The target was a metalloregulator ArsR/SmtB family transcription factor from the Bacillus cereus group.

Target sequence: MTTTKTISIETYEEKAEMLKLMGHPVRLKMLQGLINGPKNVSTIQSELDLPQSTISQHLGKLKSAKIVSSDRKGLEIFYQVRSADVKSLVDVLL

Starting antibody Fv, numbered sequentially along each chain: VH: EVQLVQSGAEVKKPGESLKISCKGSGYSFTKHKVSWVRQMPGKGLEWMGFIRPSNSNINYAPSFQGQVTISADKSISTAYLQWSSLKASDTAMYYCARGGLNSLRGGLDSWGQGTLVTVSS VL: DIQMTQSPSSLSASVGDRVTITCRASQSIDSFLAWYQQKPGKAPKLLIYAADNLQSGVPSRFSGSGSGTDFTLTISSLQPEDFATYYCQQLFQYPWTFGQGTKVEIK

Computed backbone of the complex, before any changes:
Amino acid sequence: MTTTKTISIETYEEKAEMLKLMGHPVRLKMLQGLINGPKNVSTIQSELDLPQSTISQHLGKLKSAKIVSSDRKGLEIFYQVRSADVKSLVDVLL
Amino acid sequence: EVQLVQSGAEVKKPGESLKISCKGSGYSFTKHKVSWVRQMPGKGLEWMGFIRPSNSNINYAPSFQGQVTISADKSISTAYLQWSSLKASDTAMYYCARGGLNSLRGGLDSWGQGTLVTVSS
Amino acid sequence: DIQMTQSPSSLSASVGDRVTITCRASQSIDSFLAWYQQKPGKAPKLLIYAADNLQSGVPSRFSGSGSGTDFTLTISSLQPEDFATYYCQQLFQYPWTFGQGTKVEIK
Repeated sequence: MTTTKTISIETYEEKAEMLKLMGHPVRLKMLQGLINGPKNVSTIQSELDLPQSTISQHLGKLKSAKIVSSDRKGLEIFYQVRSADVKSLVDVLL
Repeated sequence: EVQLVQSGAEVKKPGESLKISCKGSGYSFTKHKVSWVRQMPGKGLEWMGFIRPSNSNINYAPSFQGQVTISADKSISTAYLQWSSLKASDTAMYYCARGGLNSLRGGLDSWGQGTLVTVSS
Repeated sequence: DIQMTQSPSSLSASVGDRVTITCRASQSIDSFLAWYQQKPGKAPKLLIYAADNLQSGVPSRFSGSGSGTDFTLTISSLQPEDFATYYCQQLFQYPWTFGQGTKVEIK
């Protein structure tokens, strides 16, 4: 954007919260894995080699901030990154 | 000028190994992902995967995982695609392509000339 | 995987015609879509990035539109050098899949 316009304070607050929640090594690694496509908890746990309770806590934080969403496929719940901003940041950084 | 120069055409037999190269110039090689794209004779384009040379992060398309190896040598600004045991079905044109700094938005903005790999008995 | 379906698979048109090629994604890809032109025996060339942005050096007769699942590449006045196969590619989710291609032939 070459044109300057006033961005609402709510927008700054929203983007700052997104960055704050991404700003954790486990969550960054988790997001990098989820960029590849939807994954269930057991796959995420296997890839990160962390306890399930730790994985669930981090997923909960990301989901409550709407950085990830979940979807039920049969008996399993899959998580995915739906935010275009998050995908772009992970692409630039990692 | 941004350039990607690929190694020359290869004629191989099934079971032989092969490593083809893609040398980048005119840009900061380590800042950009390098993708490999297959085009089988008379067919469309297939994204095989990428490498980010700065950190060696590699992502393979599922159908190519375990079938090829993507690597890079950042000291000579070169990416590689490698087979340990070629099959006749590997006969294709192989392109390397650079992603923009934000590759999701900028796409594959520079392409090599292609390397034709022919695998026949 | 996100499937990208192009229509038509091929078309014939005259110089000066308006040509429209569509690309449909199996799920929303926001605006993370690129269009490429490939001439016989040559590497693909990026035409459009982020659905509707013209790549530097590409003639203004090319344009892109769409978001979500439905995307269109338009050539406003077809020229003889536009004989090629055109591909869309989504870059929203790995693997970064291409459409099957649309071959444009001049009558």

Every structure and binding effect described here was computed rather than measured.

The first variant changed R to M at position H:52, in CDR-H2 (H: and L: mark the antibody's heavy and light chains; target residues have no prefix). The starting design had no reliable pose, so the arginine's partners were unknown. The variant was predicted to bind more weakly. It could not be placed either, leaving no contacts to explain the loss.

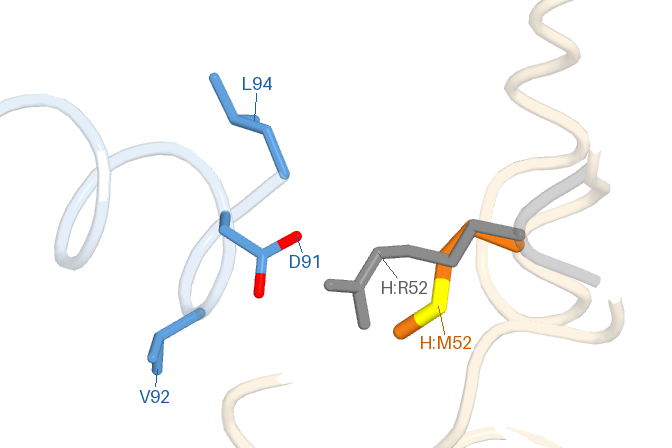
R to M at H:52, with the old side chain gray, the new one orange and target D91, V92 and L94 blue. Each close-up shows one of several predicted models, with close polar atoms joined by dashes; only those that persist from model to model count as bonds in the text.

In CDR-L3, Y to H at position L:94 replaced another residue with no assignable contacts. Predicted binding stayed about the same, and the pose remained uncertain.

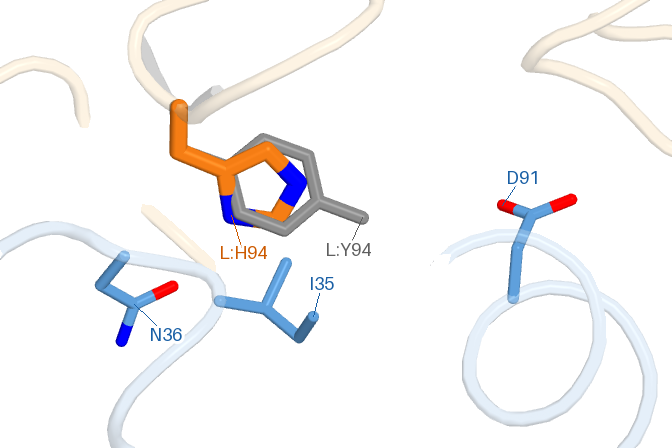
Y to H at L:94, with target I35, N36 and D91.

Next came L to Y at position H:104, in CDR-H3, again on the unplaced starting design. This variant was predicted to bind more weakly, with no dependable structure to show why.

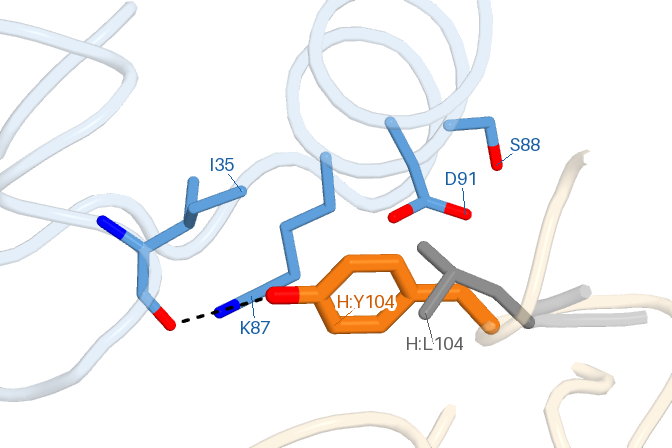
L to Y at H:104, with target I35, K87, S88 and D91.

Next door, S to T at position H:103 added a methyl group to a serine whose partners were also unknown. The variant was predicted to bind more tightly and became the working design. A defined pose emerged, with the H:T103 backbone hydrogen-bonded to D91. Since that bond used the main chain, the branched threonine may have helped by restricting the loop's shape.

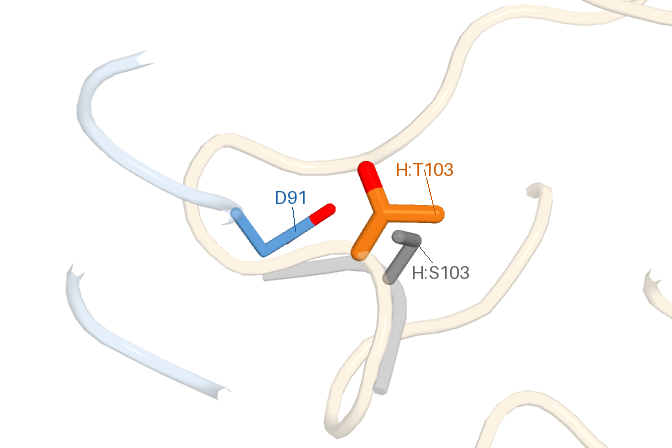
S to T at H:103, with target D91.

N to Y at position H:102 replaced a CDR-H3 asparagine that rested against V92. The result was predicted to bind far more weakly. The pose was no longer trustworthy, perhaps because the ring could not fit where the small amide had sat.

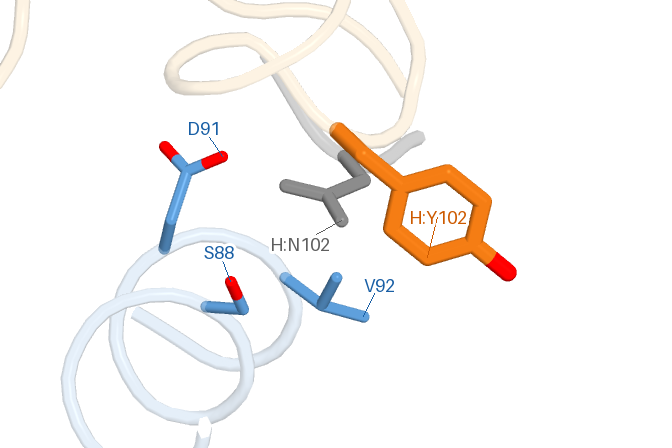
N to Y at H:102, with target S88, D91 and V92.

One variant combined R to Y at position H:52, N to H at H:57 and F to D at L:92. H:R52 had hydrogen-bonded to the backbone of D91, V92 and L94 and leaned on L94, the target's last residue. H:N57 had also bonded to the L94 backbone, while L:F92 lay against K87. The combination was predicted to bind more weakly and lacked a clear pose. Disturbing the hold on the C-terminus was a plausible cause, but no single edit could be blamed.

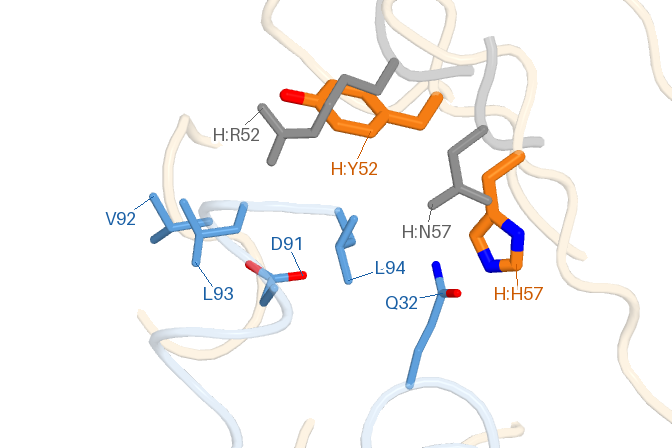
R to Y at H:52 and N to H at H:57, with target Q32, D91, V92, L93 and L94.

Q to T at position L:93 shortened a CDR-L3 side chain that only grazed I35, N36 and G37. Predicted binding was essentially unchanged, so the edit was not kept. L:T93 hydrogen-bonded to K87 and L:F92 gained contact with A84, without evident net benefit.

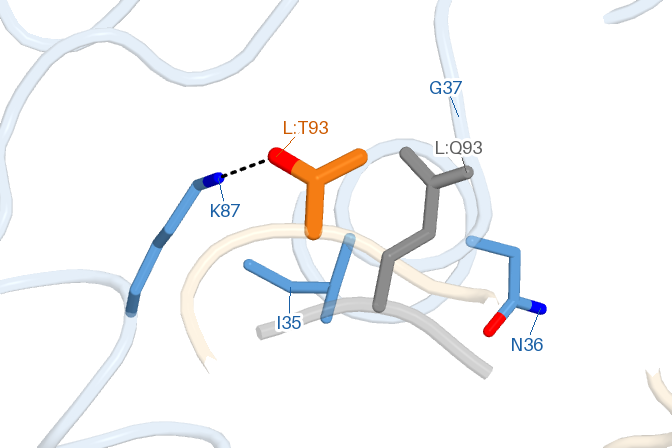
Q to T at L:93, with target I35, N36, G37 and K87.

L to F at position H:104 altered a leucine that sat against K87 and D91 and bonded to D91 through its own backbone. The variant was predicted to bind much more weakly and could not be reliably placed. K87 and D91 lay a helical turn apart, and that surface may have accommodated a rigid ring poorly, consistent with the earlier tyrosine.

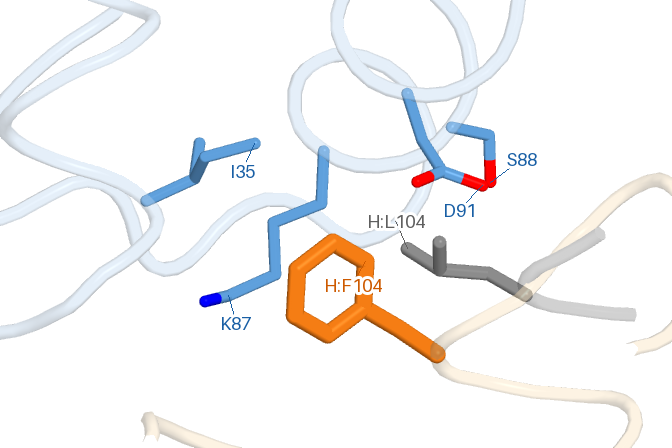
L to F at H:104, with target I35, K87, S88 and D91.

CDR-L3 then received F to W at position L:92, Q to N at L:93 and Y to N at L:94. The phenylalanine had contacted K87, the glutamine had brushed I35 through G37, and the tyrosine had rested on I35 and N36. Predicted to bind far more tightly, this variant became the working design. L:W92 lay against A84 and K87, with its backbone bonded to K87. L:N93 contacted N36 and G37 and also hydrogen-bonded to K87, while L:N94 sat against N36 and joined it in a main-chain hydrogen bond. In CDR-L1, L:F32 now reached K87 too. Surrounding the lysine with aromatic and polar partners probably helped, as may the bond to N36, though the credit belonged to the edits as a group.

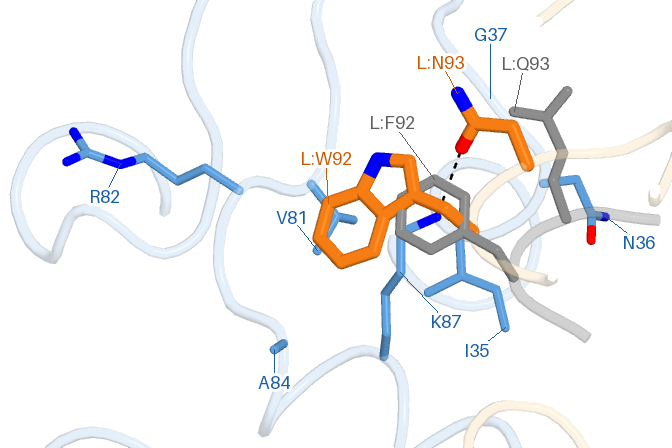
F to W at L:92 and Q to N at L:93, with target I35, N36, G37, V81, R82, A84 and K87.

In CDR-H1, K to H at position H:33 replaced a lysine that formed a salt bridge with D91 and bonded to its backbone. This variant was predicted to bind far more weakly. Histidine made no lasting contact, and the bonds from H:R52 to V92 and from H:N57 to L94 disappeared. Shorter and mostly neutral, it presumably could not sustain a charge pair that also steadied neighbouring contacts.

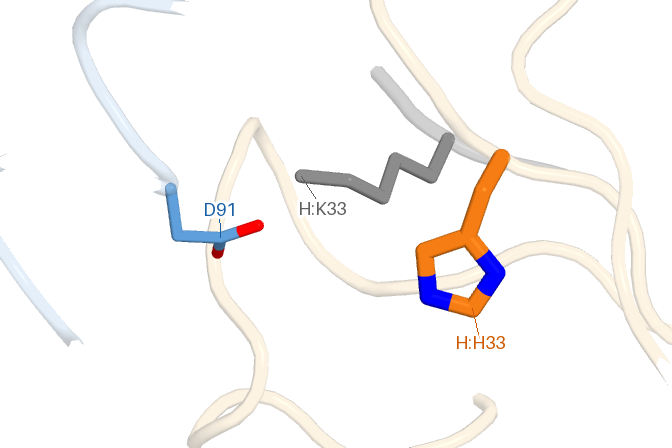
K to H at H:33, with target D91.

Another variant joined R to M at position H:52, N to M at H:55 and N to V at H:102. The arginine had bonded to the D91 and V92 backbone and touched L94, H:N55 had skimmed L94, and H:N102 had met V92. It was predicted to bind much more weakly, and its pose was unresolved. None of the new side chains could donate a hydrogen bond, a possible reason, although their effects could not be separated.

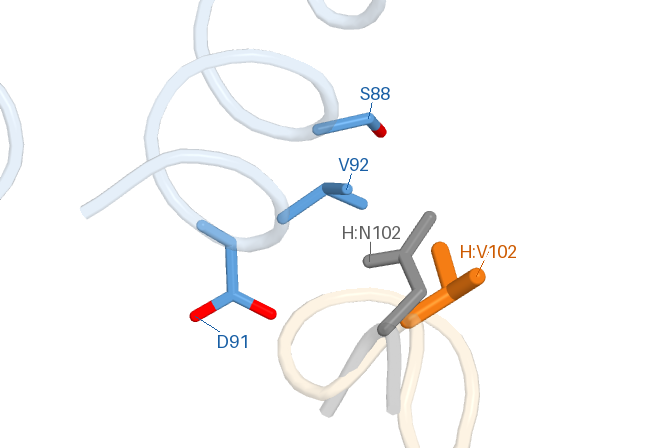
N to V at H:102, with target S88, D91 and V92.

On its own, N to L at position H:102 put a similarly sized hydrocarbon in place of the amide against V92. The antibody was predicted to bind more weakly. Leucine scarcely reached V92, and H:K33 and H:N57 lost their bonds to the target backbone. Together with the tyrosine result, this suggested a preference for a compact polar residue.

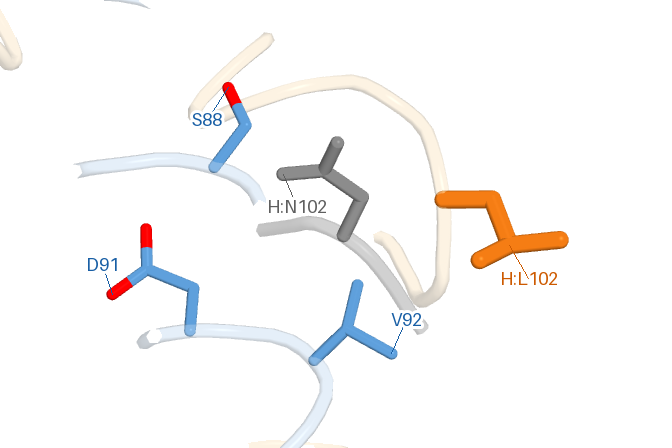
N to L at H:102, with target S88, D91 and V92.

T to K at position H:103 exchanged the threonine whose backbone bonded to D91. With lysine, the design was predicted to bind more weakly. H:K103 found no stable partner, and H:K33, H:R52 and H:N57 each lost bonding to the target backbone. H:R105 gained a salt bridge with D91 and a bond to the I35 backbone, but approached the likewise positive K87. The loop seemed to have rearranged at its neighbours' expense.

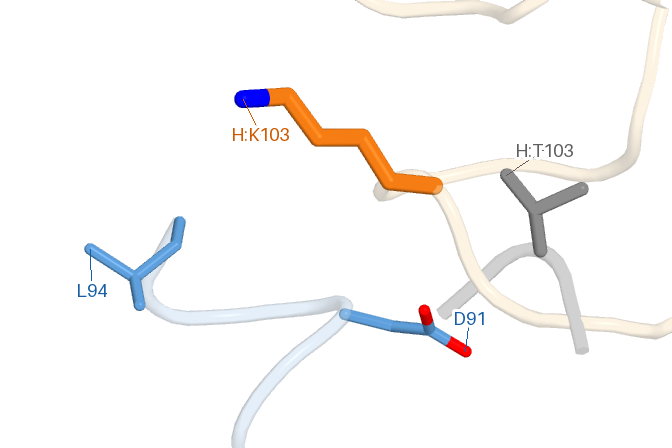
T to K at H:103, with target D91 and L94.

L to M at position H:104 revisited the leucine lying on K87 and D91. This variant was predicted to bind more tightly and was carried forward as the working design. Methionine preserved those contacts and the backbone bond to D91, and also reached I35. Its flexible, unbranched chain probably followed the surface better than leucine or a ring could.

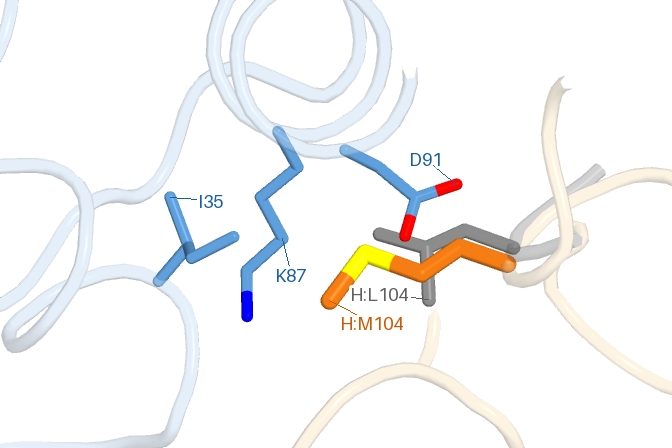
L to M at H:104, with target I35, K87 and D91.

R to K at position H:52 swapped the arginine that bonded to the D91 and V92 backbone and leaned on L94. The variant was predicted to bind about as tightly, and arginine stayed. Lysine kept the V92 bond and L94 contact without the D91 bond, suggesting that a long, positive hydrogen-bond donor was enough.

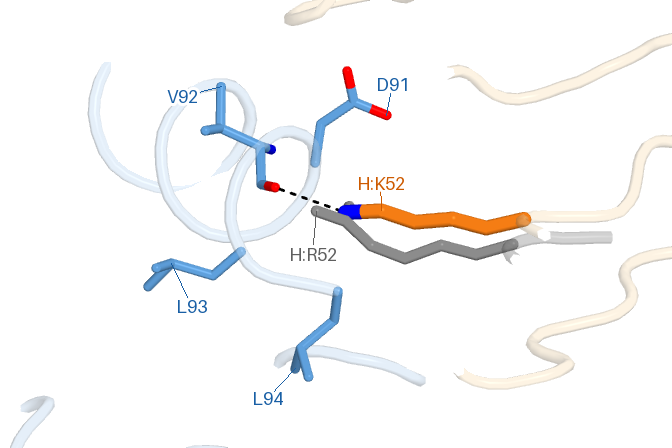
R to K at H:52, with target D91, V92, L93 and L94.

In CDR-H3, R to Y at position H:105 replaced an arginine in glancing contact with S88. The result was predicted to bind more weakly. Tyrosine made no persistent contact, and L:F32 came away from K87. The arginine's own contact hardly explained this, so its role may have been indirect.

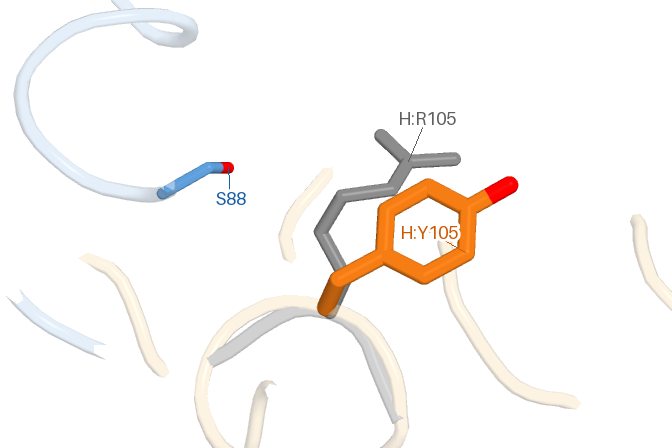
R to Y at H:105, with target S88.

M to N at position H:104 put a short amide where methionine had spanned I35, K87 and D91. This variant was predicted to bind more weakly. Asparagine kept the backbone bond and contact with D91 but missed I35 and K87, implying that nonpolar reach mattered here.

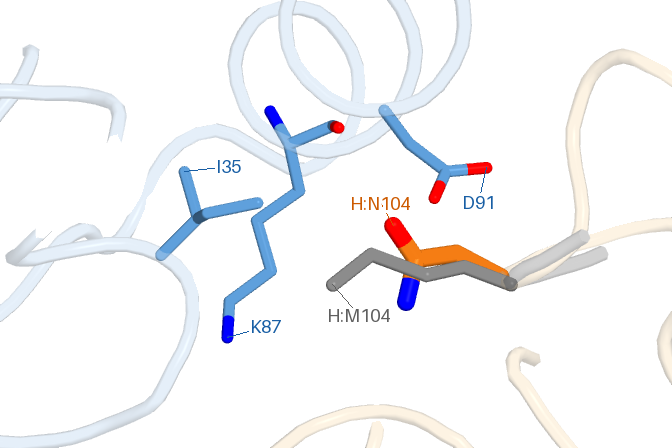
M to N at H:104, with target I35, K87 and D91.

The best design carried H:T103, H:M104, L:W92, L:N93 and L:N94. It was predicted to bind far more tightly than the start, with a confidently modelled interface.

Final sequence: VH: EVQLVQSGAEVKKPGESLKISCKGSGYSFTKHKVSWVRQMPGKGLEWMGFIRPSNSNINYAPSFQGQVTISADKSISTAYLQWSSLKASDTAMYYCARGGLNTMRGGLDSWGQGTLVTVSS VL: DIQMTQSPSSLSASVGDRVTITCRASQSIDSFLAWYQQKPGKAPKLLIYAADNLQSGVPSRFSGSGSGTDFTLTISSLQPEDFATYYCQQLWNNPWTFGQGTKVEIK

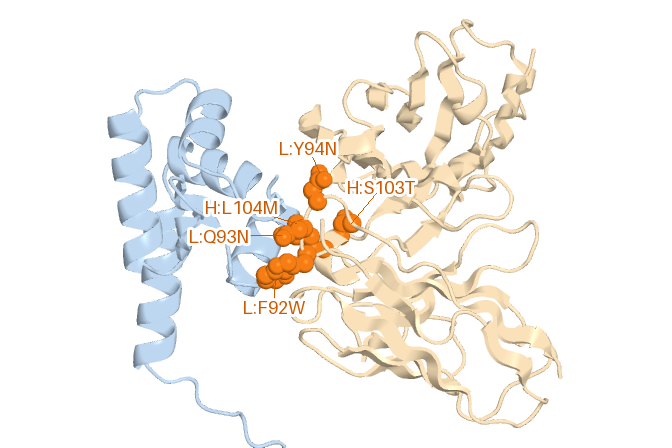
The final complex, with the target pale blue, the antibody pale orange and side chains that differ from the start as orange spheres.

Overall, the predictions favored a binder that gripped the helix bearing K87 and D91. For D91, that meant a lysine at H:33 and backbone bonds from H:103 and H:104, best served by threonine and by a flexible, nonpolar methionine reaching I35. Around K87, they favored aromatics at L:32 and L:92, with the tryptophan also covering R82 and A84. Small amides at L:93 and L:94, introduced together with that tryptophan, engaged the N36 loop alongside H:N59. Toward the C-terminus, they favored arginine or lysine at H:52 and asparagine at H:57 to bond with the target backbone, plus an asparagine at H:102 that bonded to S88 and rested on V92. They disfavored rings or a short polar residue at H:104, hydrophobic or bulky replacements at H:102, lysine at H:103, and the tested edits that removed positive charge from H:33, H:52 or H:105.